# Designing a nanobody against a HigA antitoxin

The target was a bacterial antidote protein of the HigA family, part of a toxin–antitoxin module.

Target sequence: MKMYNPPHPGEIIKGLWLDPMDITVTEAADAMGISRKTLSKIINGKGRVTPQIAVRLSITLGSSPESWLGHQAAWDLWQLEHNRPRINATPLAVSY

Starting nanobody: EVQLVESGGGLVQAGGSLRLSCVASGIDVSLYMMAWYRQPPGNERDWVATIFDDITQYADSVKGRFTVSRDNAKNTLYLQMNSLEPEDTATYYCWDNRLKIWGQGTLVTVSS

The predicted pose of the binder on its target:
């Protein structure tokens, strides 16, 4: 069975745009109109792609805001399922 | 144990075409950022193309001539190379960006 571990959006930014095109975090942050610190956190998997960040990414790099948010959601769900041994929630299946 | 195995290289005349294959095992190529790099004789490895999800990116030197794609059923990454020039002569490598692993390479020689 193959293991699925989706990349954090920051890994996608770095692997598809920054590294192959020799673009610095500073240049990308400037183009996005955000601080280098904010983008660096996202690149290092410490920050999140919010809806506004997703729009800025779609303008500066490409793809769509929905695609960027989808990658963030996939990563979040993977972390929750694989880094939390138990979730205390039950189906709402009691008598109506 | 992840392995990447390139094939499809060979000798081709300028203006010709080749399709390279990279067969992966131990990973699903549809789920990871995969790339092609090339190393011309006596030079460093240069980025050629990257694919992830439905996004492809190309080096300027190959745009319009090369196409990266994948076949998920065969777990295989492809590089279609058209309008080949002698400057495209290199060993071509498949690369997994997540695991930082290379294939063994396949040699492409473009004669004038």
């Amino acid at each position: 069975m193959k293991m699925y571990n989706p990349p954090h959006p920051g890994e996608i930014i770095k692997g598809l745009w920054l590294d192959p095109m020799d673009i610095t975090v500073t240049e990308a942050a400037d183009a996005m109109g955000i601080s280098r610190k904010t983008l660096s956190k996202i690149i290092n998997g410490k920050g999140r792609v919010t809806p506004q960040i997703a729009v800025r990414l779609s303008i500066t790099l490409g793809s769509s805001p929905e695609s960027w948010l989808g990658h963030q959601a996939a990563w979040d769900l993977w972390q929750l399922e694989h880094n939390r041994p138990r979730i205390n929630a039950t189906p709402l299946a009691v008598s109506y | 144990e992840v392995q990447l195995v390139e094939s499809g290289g060979g000798l081709v005349q300028a203006g010709g075409s080749l399709r390279l294959s990279c067969v992966a095992s131990g990973i699903d190529v549809s789920l990871y950022m995969m790339a092609w790099y090339r190393q011309p004789p006596g030079n460093e490895r240069d980025w050629v193309a990257t694919i992830f999800d439905d996004i492809t990116q190309y080096a300027d030197s190959v745009k319009g001539r090369f196409t990266v794609s994948r076949d998920n059923a065969k777990n295989t990454l492809y590089l279609q190379m058209n309008s080949l020039e002698p400057e495209d002569t290199a060993t071509y490598y498949c690369w997994d960006n997540r695991l930082k692993i290379w294939g063994q390479g396949t040699l492409v020689t473009v004669s004038s």

The site combined the target's N-terminal loop (Tyr4 to Pro7) with a helical surface bearing acidic Glu11 and hydrophobic Ile12, Leu16, Trp17, Pro20 and Met21, with His71 alongside. Numbering runs sequentially along each chain, without an antibody scheme. All structures and binding effects here were computed, and only experiments could confirm them.

## 1. Positions 52 and 53

In the nanobody's CDR2, Phe52 was changed to Trp and Asp53 to Gln. Phe52 had rested against the target's Pro7, Ile12, Leu16 and His71, and Asp53 against His71. The variant ranked far worse. No reliable binding mode emerged, perhaps because tryptophan was too bulky for this patch.

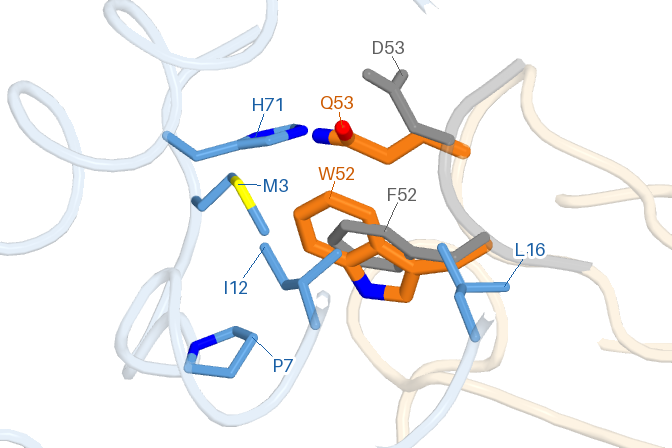
Phe52 to Trp and Asp53 to Gln near Pro7, Ile12, Leu16 and His71, with old side chains gray, new ones orange and target residues blue. Only one of the repeated predictions is pictured each time, with dashes for its possible hydrogen bonds; the text goes by what most predictions agree on, which may be fewer bonds.

## 2. Positions 31 and 50

Leu31 to Phe in CDR1 accompanied Thr50 to Glu in CDR2. The old residues touched the target's Tyr4 and Leu16, respectively. The pair was predicted to be strongly deleterious. The complex could not be modelled confidently; a carboxylate beside hydrophobic Leu16 was a plausible cause.

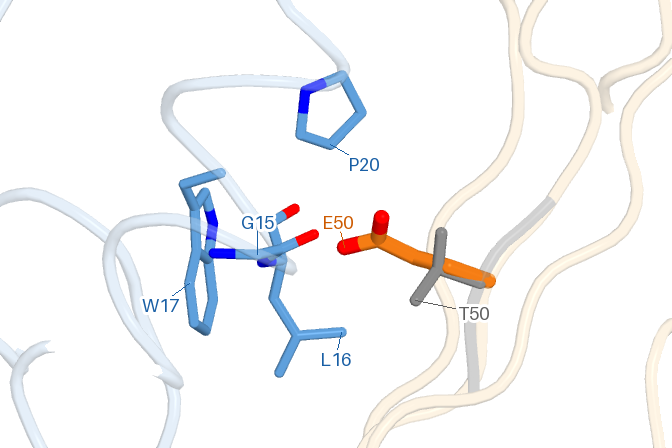
Thr50 to Glu, overlaid on the earlier pose, near Leu16 and Trp17.

## 3. Positions 33 and 57

Met33 to Trp altered a CDR1 contact with the target's Glu11, Ile12, Gly15 and Leu16, and Gln57 to Lys a CDR2 contact with Trp17 and Met21. The result was predicted to be neutral, so neither was kept.

The nanobody shifted. Trp33 met Pro7 and Glu11, Lys57 hydrogen-bonded to the Leu16 backbone, and its Tyr32 bonded to the backbone of Tyr4 and Asn5. These gains apparently offset the contacts lost by its Trp47 and Thr50.

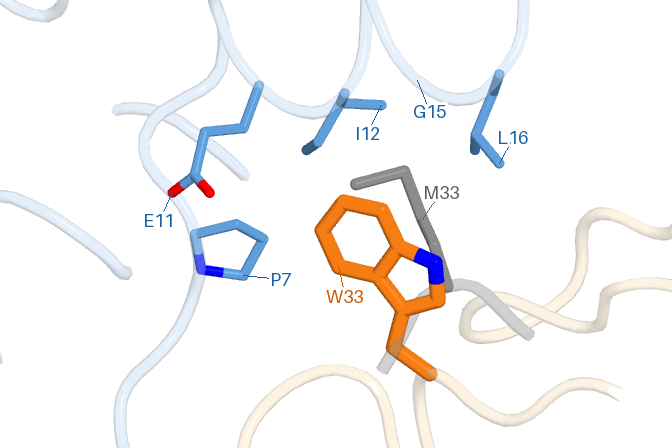
Met33 to Trp near Pro7, Glu11, Ile12 and Leu16.

## 4. Positions 32 and 50

The binder's Tyr32, which grazed target Asn5, became Phe, and Thr50, beside Leu16, became Ile. This ranked worse. Phe32 made no lasting contact, while Ile50 touched Leu16 and Pro20. The contacts did not clearly explain the decline.

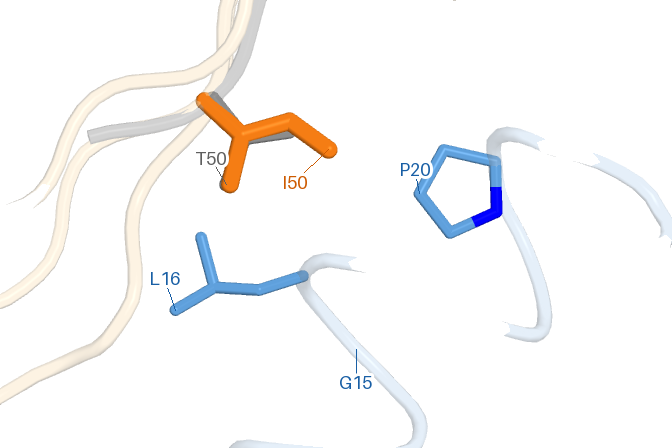
Thr50 to Ile near Gly15, Leu16 and Pro20.

## 5. Positions 27 and 52

Ile27 to Asp changed a CDR1 residue without steady target contact, while Phe52 to Ile removed the ring lying against Pro7, Ile12, Leu16 and His71. Together they were predicted to be deleterious. No dependable pose was found, possibly because a short, branched side chain covered that patch poorly.

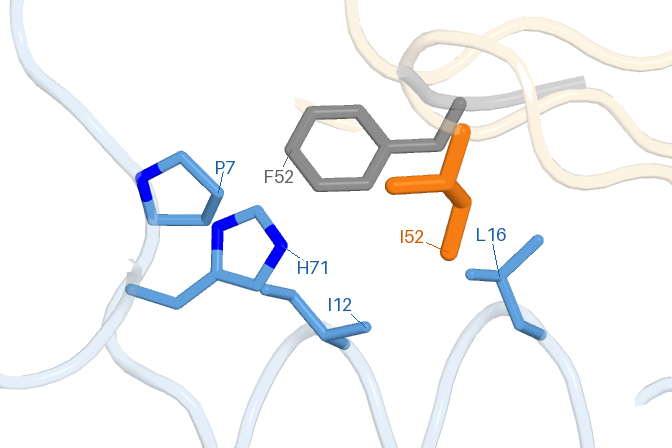
Phe52 to Ile, overlaid on the earlier pose, near Pro7, Ile12, Leu16 and His71.

## 6. Positions 30 and 31

This round combined Ser30 to Glu with Leu31 to Tyr. Only Leu31 had touched the target, at Tyr4. The ranking held level, and the starting design remained. Glu30 stayed clear and Tyr31 still met Tyr4. That tolerance for a ring suggested Glu50 was the greater problem in round 2.

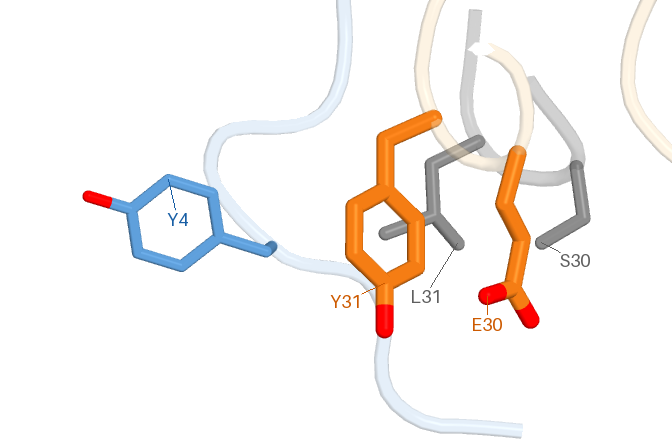
Ser30 to Glu and Leu31 to Tyr near target Tyr4.

## 7. Positions 28 and 98

Asp28, a CDR1 residue off the interface, became Glu, and Arg98 in CDR3 became Tyr. The arginine had hydrogen-bonded to the backbone of target Asn5 and Pro6 and formed a salt bridge with Glu11. The design ranked worse. Its placement was uncertain, perhaps because tyrosine could not reproduce those polar interactions.

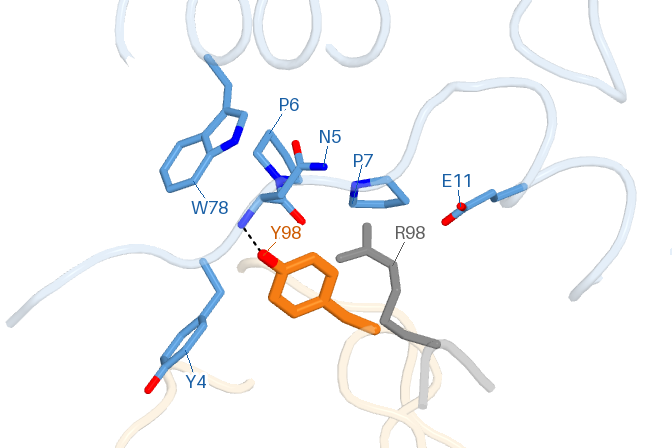
Arg98 to Tyr near Asn5, Pro6 and Glu11.

## 8. Positions 33 and 97

Met33 to Ile was paired with Asn97 to Arg in CDR3. Met33 had covered the target's Glu11, Ile12, Gly15 and Leu16, whereas Asn97 only brushed Glu11 and Gly15. The variant ranked far better and became the best design so far.

Arg97 lay over Gly15 and formed salt bridges with Glu11 and Asp19, despite the like charge of nearby Lys14. The binder's Arg98 gave up its own bridge to Glu11, and Ile33 touched Glu11 and Leu16. Elsewhere, its Tyr32 reached Pro7 and its Gln57 reached Leu16. A long cation spanning both acids probably helped, although neither replacement was tested alone.

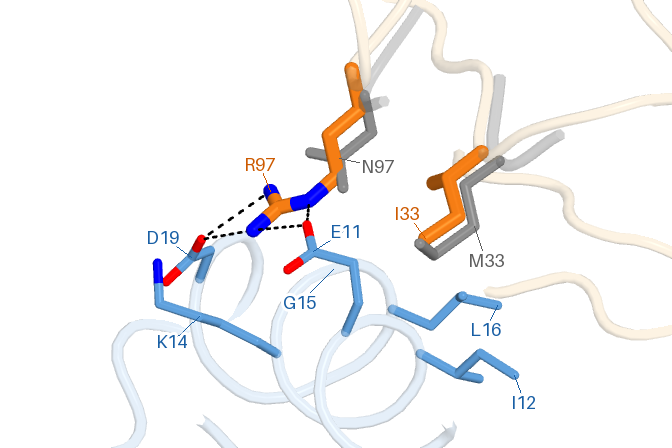
Met33 to Ile and Asn97 to Arg near Glu11, Lys14, Leu16 and Asp19.

## 9. Positions 52 and 55

In CDR2, Phe52 became Tyr and Ile55 became Leu. Phe52 had by now added the target's Met3 to its contacts, and Ile55 lay on Leu16 and Trp17. The pair was predicted to be neutral and was not retained. Tyr52 kept Pro7, Ile12 and His71, and Leu55 moved to His71. Preserving the ring may have been enough.

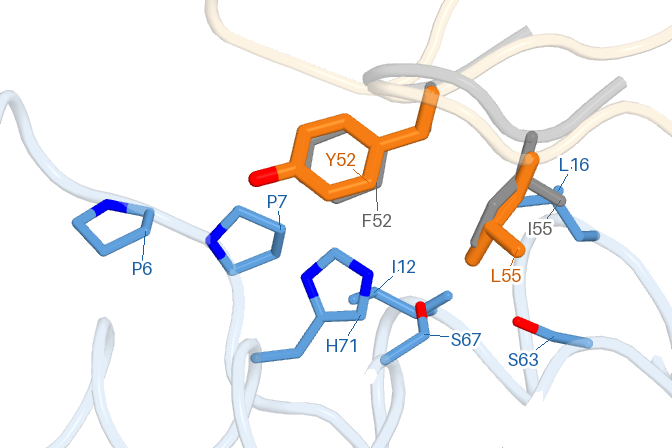
Phe52 to Tyr and Ile55 to Leu near Pro7, Ile12, Leu16 and His71.

## 10. Positions 53 and 98

Asp53 to Leu changed a contact with target His71, and Arg98 to Met a hydrogen bond to the Asn5 backbone. The combination ranked worse. Leu53 scarcely reached His71, and Met98 settled against Pro7. Although the binder's Ile33 gained Pro7 and Ile12, nonpolar contact seemed a poor substitute for the hydrogen bond.

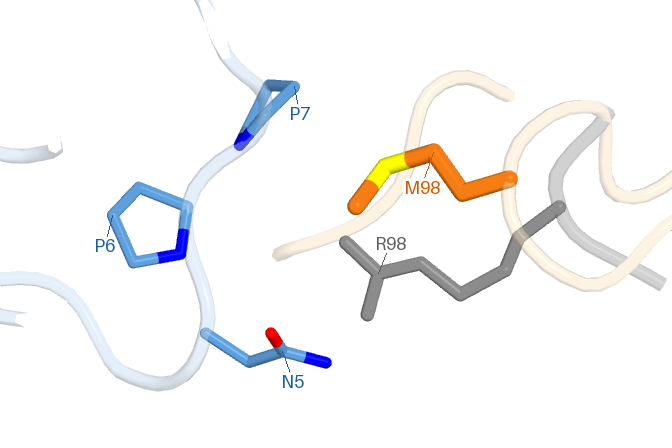
Arg98 to Met near Asn5, Pro6 and Pro7.

## 11. Positions 33 and 98

Ile33, touching the target's Glu11 and Leu16, reverted to Met, and Arg98, bonded to Asn5, became Tyr. A strongly deleterious effect was predicted. Met33 spread over Pro7, Glu11, Ile12 and Gly15, but Tyr98 had no stable contact. The lost backbone bond was again a suspect, though the reversion may have contributed.

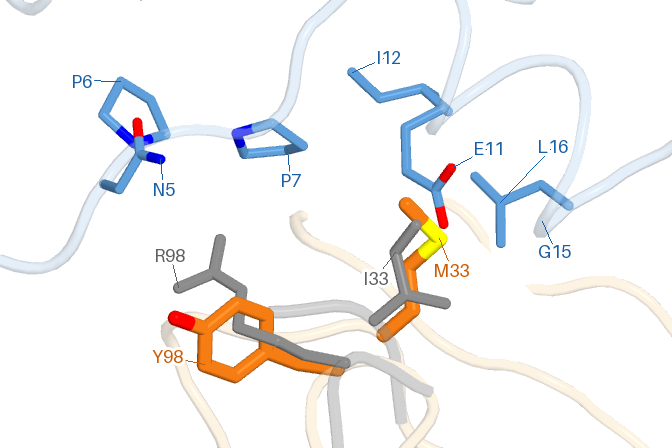
Ile33 to Met and Arg98 to Tyr near Asn5, Pro7, Glu11 and Ile12.

## 12. Positions 57 and 98

Gln57 to Asp came with Arg98 to Val. Gln57 had lain along the target's Leu16, Trp17 and Met21, while Arg98 held the Asn5 backbone. This design ranked far worse. It yielded no trustworthy pose. Valine's side chain cannot hydrogen-bond, and a short acid probably suited the hydrophobic surface poorly.

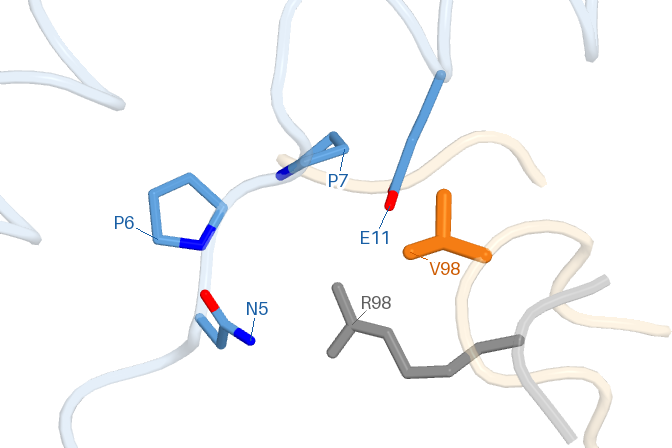
Arg98 to Val near Asn5, Pro6, Pro7 and Glu11.

## 13. Positions 50 and 52

Thr50 and Phe52 each became Ile. Both had touched target Leu16, and Phe52 also Met3, Pro7, Ile12 and His71. The replacements were predicted to be strongly deleterious. The nanobody adopted a different pose, with Ile50 on Leu16 and Trp17 and Ile52 missing His71. Side-chain shape apparently mattered beyond hydrophobicity alone.

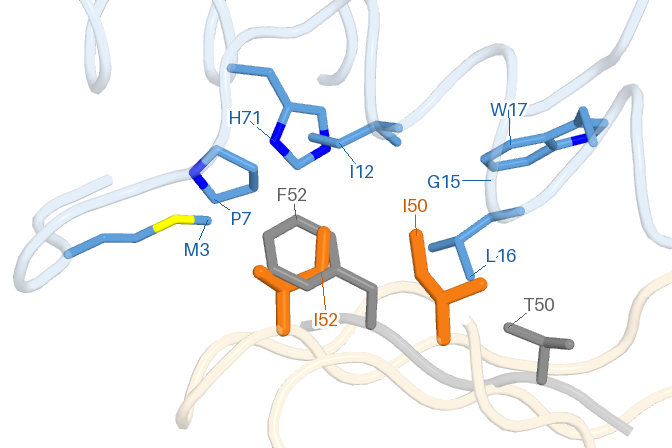
Thr50 to Ile and Phe52 to Ile near Ile12, Leu16, Trp17 and His71.

## 14. Positions 31 and 32

Leu31 to Asn and Tyr32 to Leu changed CDR1 residues that touched the target's Tyr4 and Pro7, respectively. The pair was predicted to be beneficial, and both joined the best design so far.

Asn31 contacted Met3 and hydrogen-bonded to the Tyr4 backbone. Leu32 had no steady partner, but neighbouring Ile33 gained Pro7 and Ile12. An amide suits exposed loop backbone, so either that bond or the repacking could have helped.

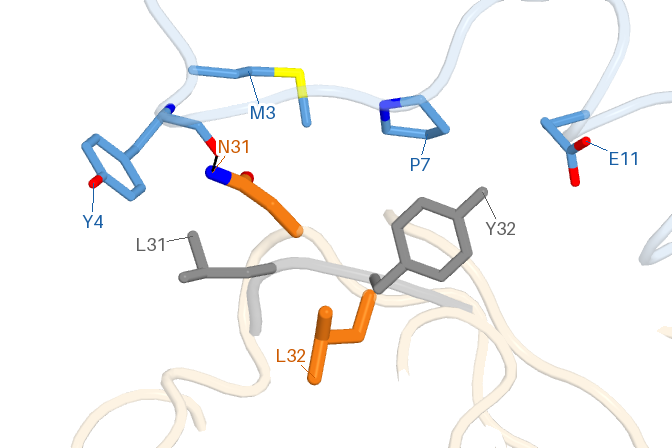
Leu31 to Asn and Tyr32 to Leu near Met3, Tyr4 and Pro7.

## 15. Positions 31 and 57

Asn31, bonded to target Tyr4, became Val, and Gln57, against Leu16, Trp17 and Met21, became Leu. The variant ranked far worse. Val31 only skimmed the N-terminal loop, and Leu57 no longer reached Met21. Either loss might have been responsible.

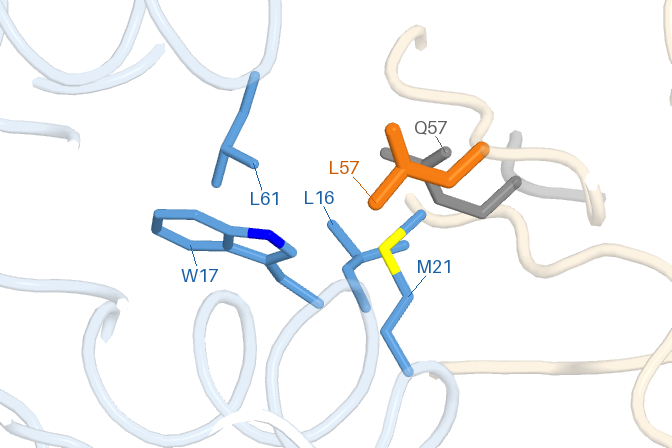
Gln57 to Leu near Leu16, Trp17 and Met21.

## 16. Positions 31 and 52

Asn31 and Phe52 each became Tyr. Asn31 had engaged the target's Met3 and Tyr4, and Phe52 the patch around Ile12. The ranking was about unchanged, and neither was adopted. Tyr52 lost only Met3. Tyr31 touched Met3 and Tyr4 without the hydrogen bond, suggesting that packing could stand in for it.

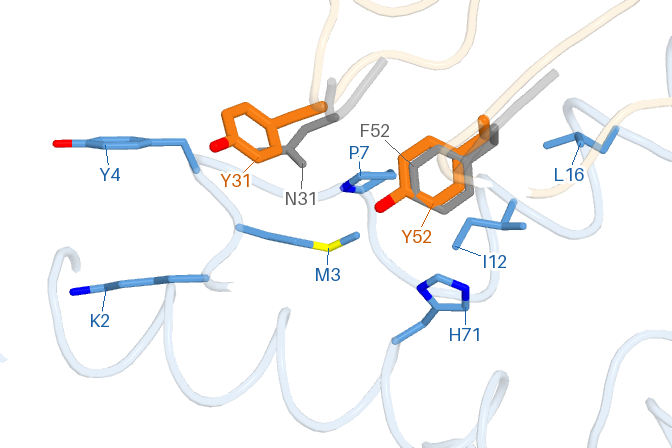
Asn31 to Tyr and Phe52 to Tyr near Met3, Tyr4, Ile12 and His71.

## 17. Positions 52 and 54

Phe52 to Tyr, on the same patch, was combined with Asp54 to Glu, at a CDR2 position without steady contact. The effect was predicted to be neutral, so both were left out. Tyr52 again lost Met3, while the longer Glu54 hydrogen-bonded to target Ser67. A peripheral bond like this may gain little over bonding to water.

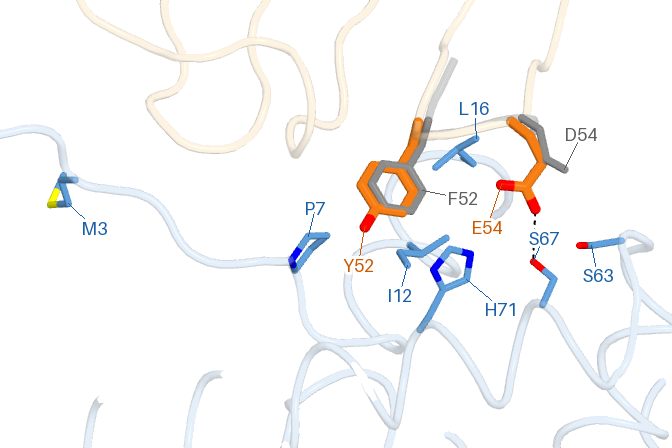
Phe52 to Tyr and Asp54 to Glu near Ile12, Ser67 and His71.

## What this target favors

The best design overall came from round 14, carrying Leu31 to Asn, Tyr32 to Leu, Met33 to Ile and Asn97 to Arg. It ranked far better than the start, with moderate confidence in its predicted interface.

Final nanobody: EVQLVESGGGLVQAGGSLRLSCVASGIDVSNLIMAWYRQPPGNERDWVATIFDDITQYADSVKGRFTVSRDNAKNTLYLQMNSLEPEDTATYYCWDRRLKIWGQGTLVTVSS

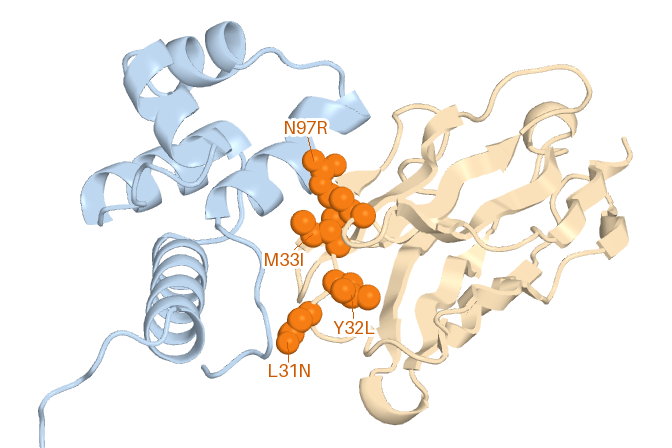
The final complex, with the target pale blue, the nanobody pale orange and changed side chains as orange spheres.

The predictions favored a hydrophobic centre with polar anchors. Binder position 52 suited Phe or Tyr against the target's Pro7, Ile12, Leu16 and His71, with Ile33 packing alongside. The binder's Thr50, Ile55 and Gln57 covered Leu16, and its framework Trp47 covered Pro20 and Met21. Arg97 paired with the target's Glu11 and Asp19, Arg98 bonded to the Asn5 backbone, and position 31 accepted Asn or Tyr against Met3 and Tyr4.

The predictions disfavored replacing Arg98, and also variants with Ile or Trp at 52, Glu or Ile at 50, Asp or Leu at 57, or Val at 31. Because replacements came in pairs, the firmest lessons were the recurring ones: keep a phenylalanine-sized ring at 52, threonine at 50 and arginine at 98.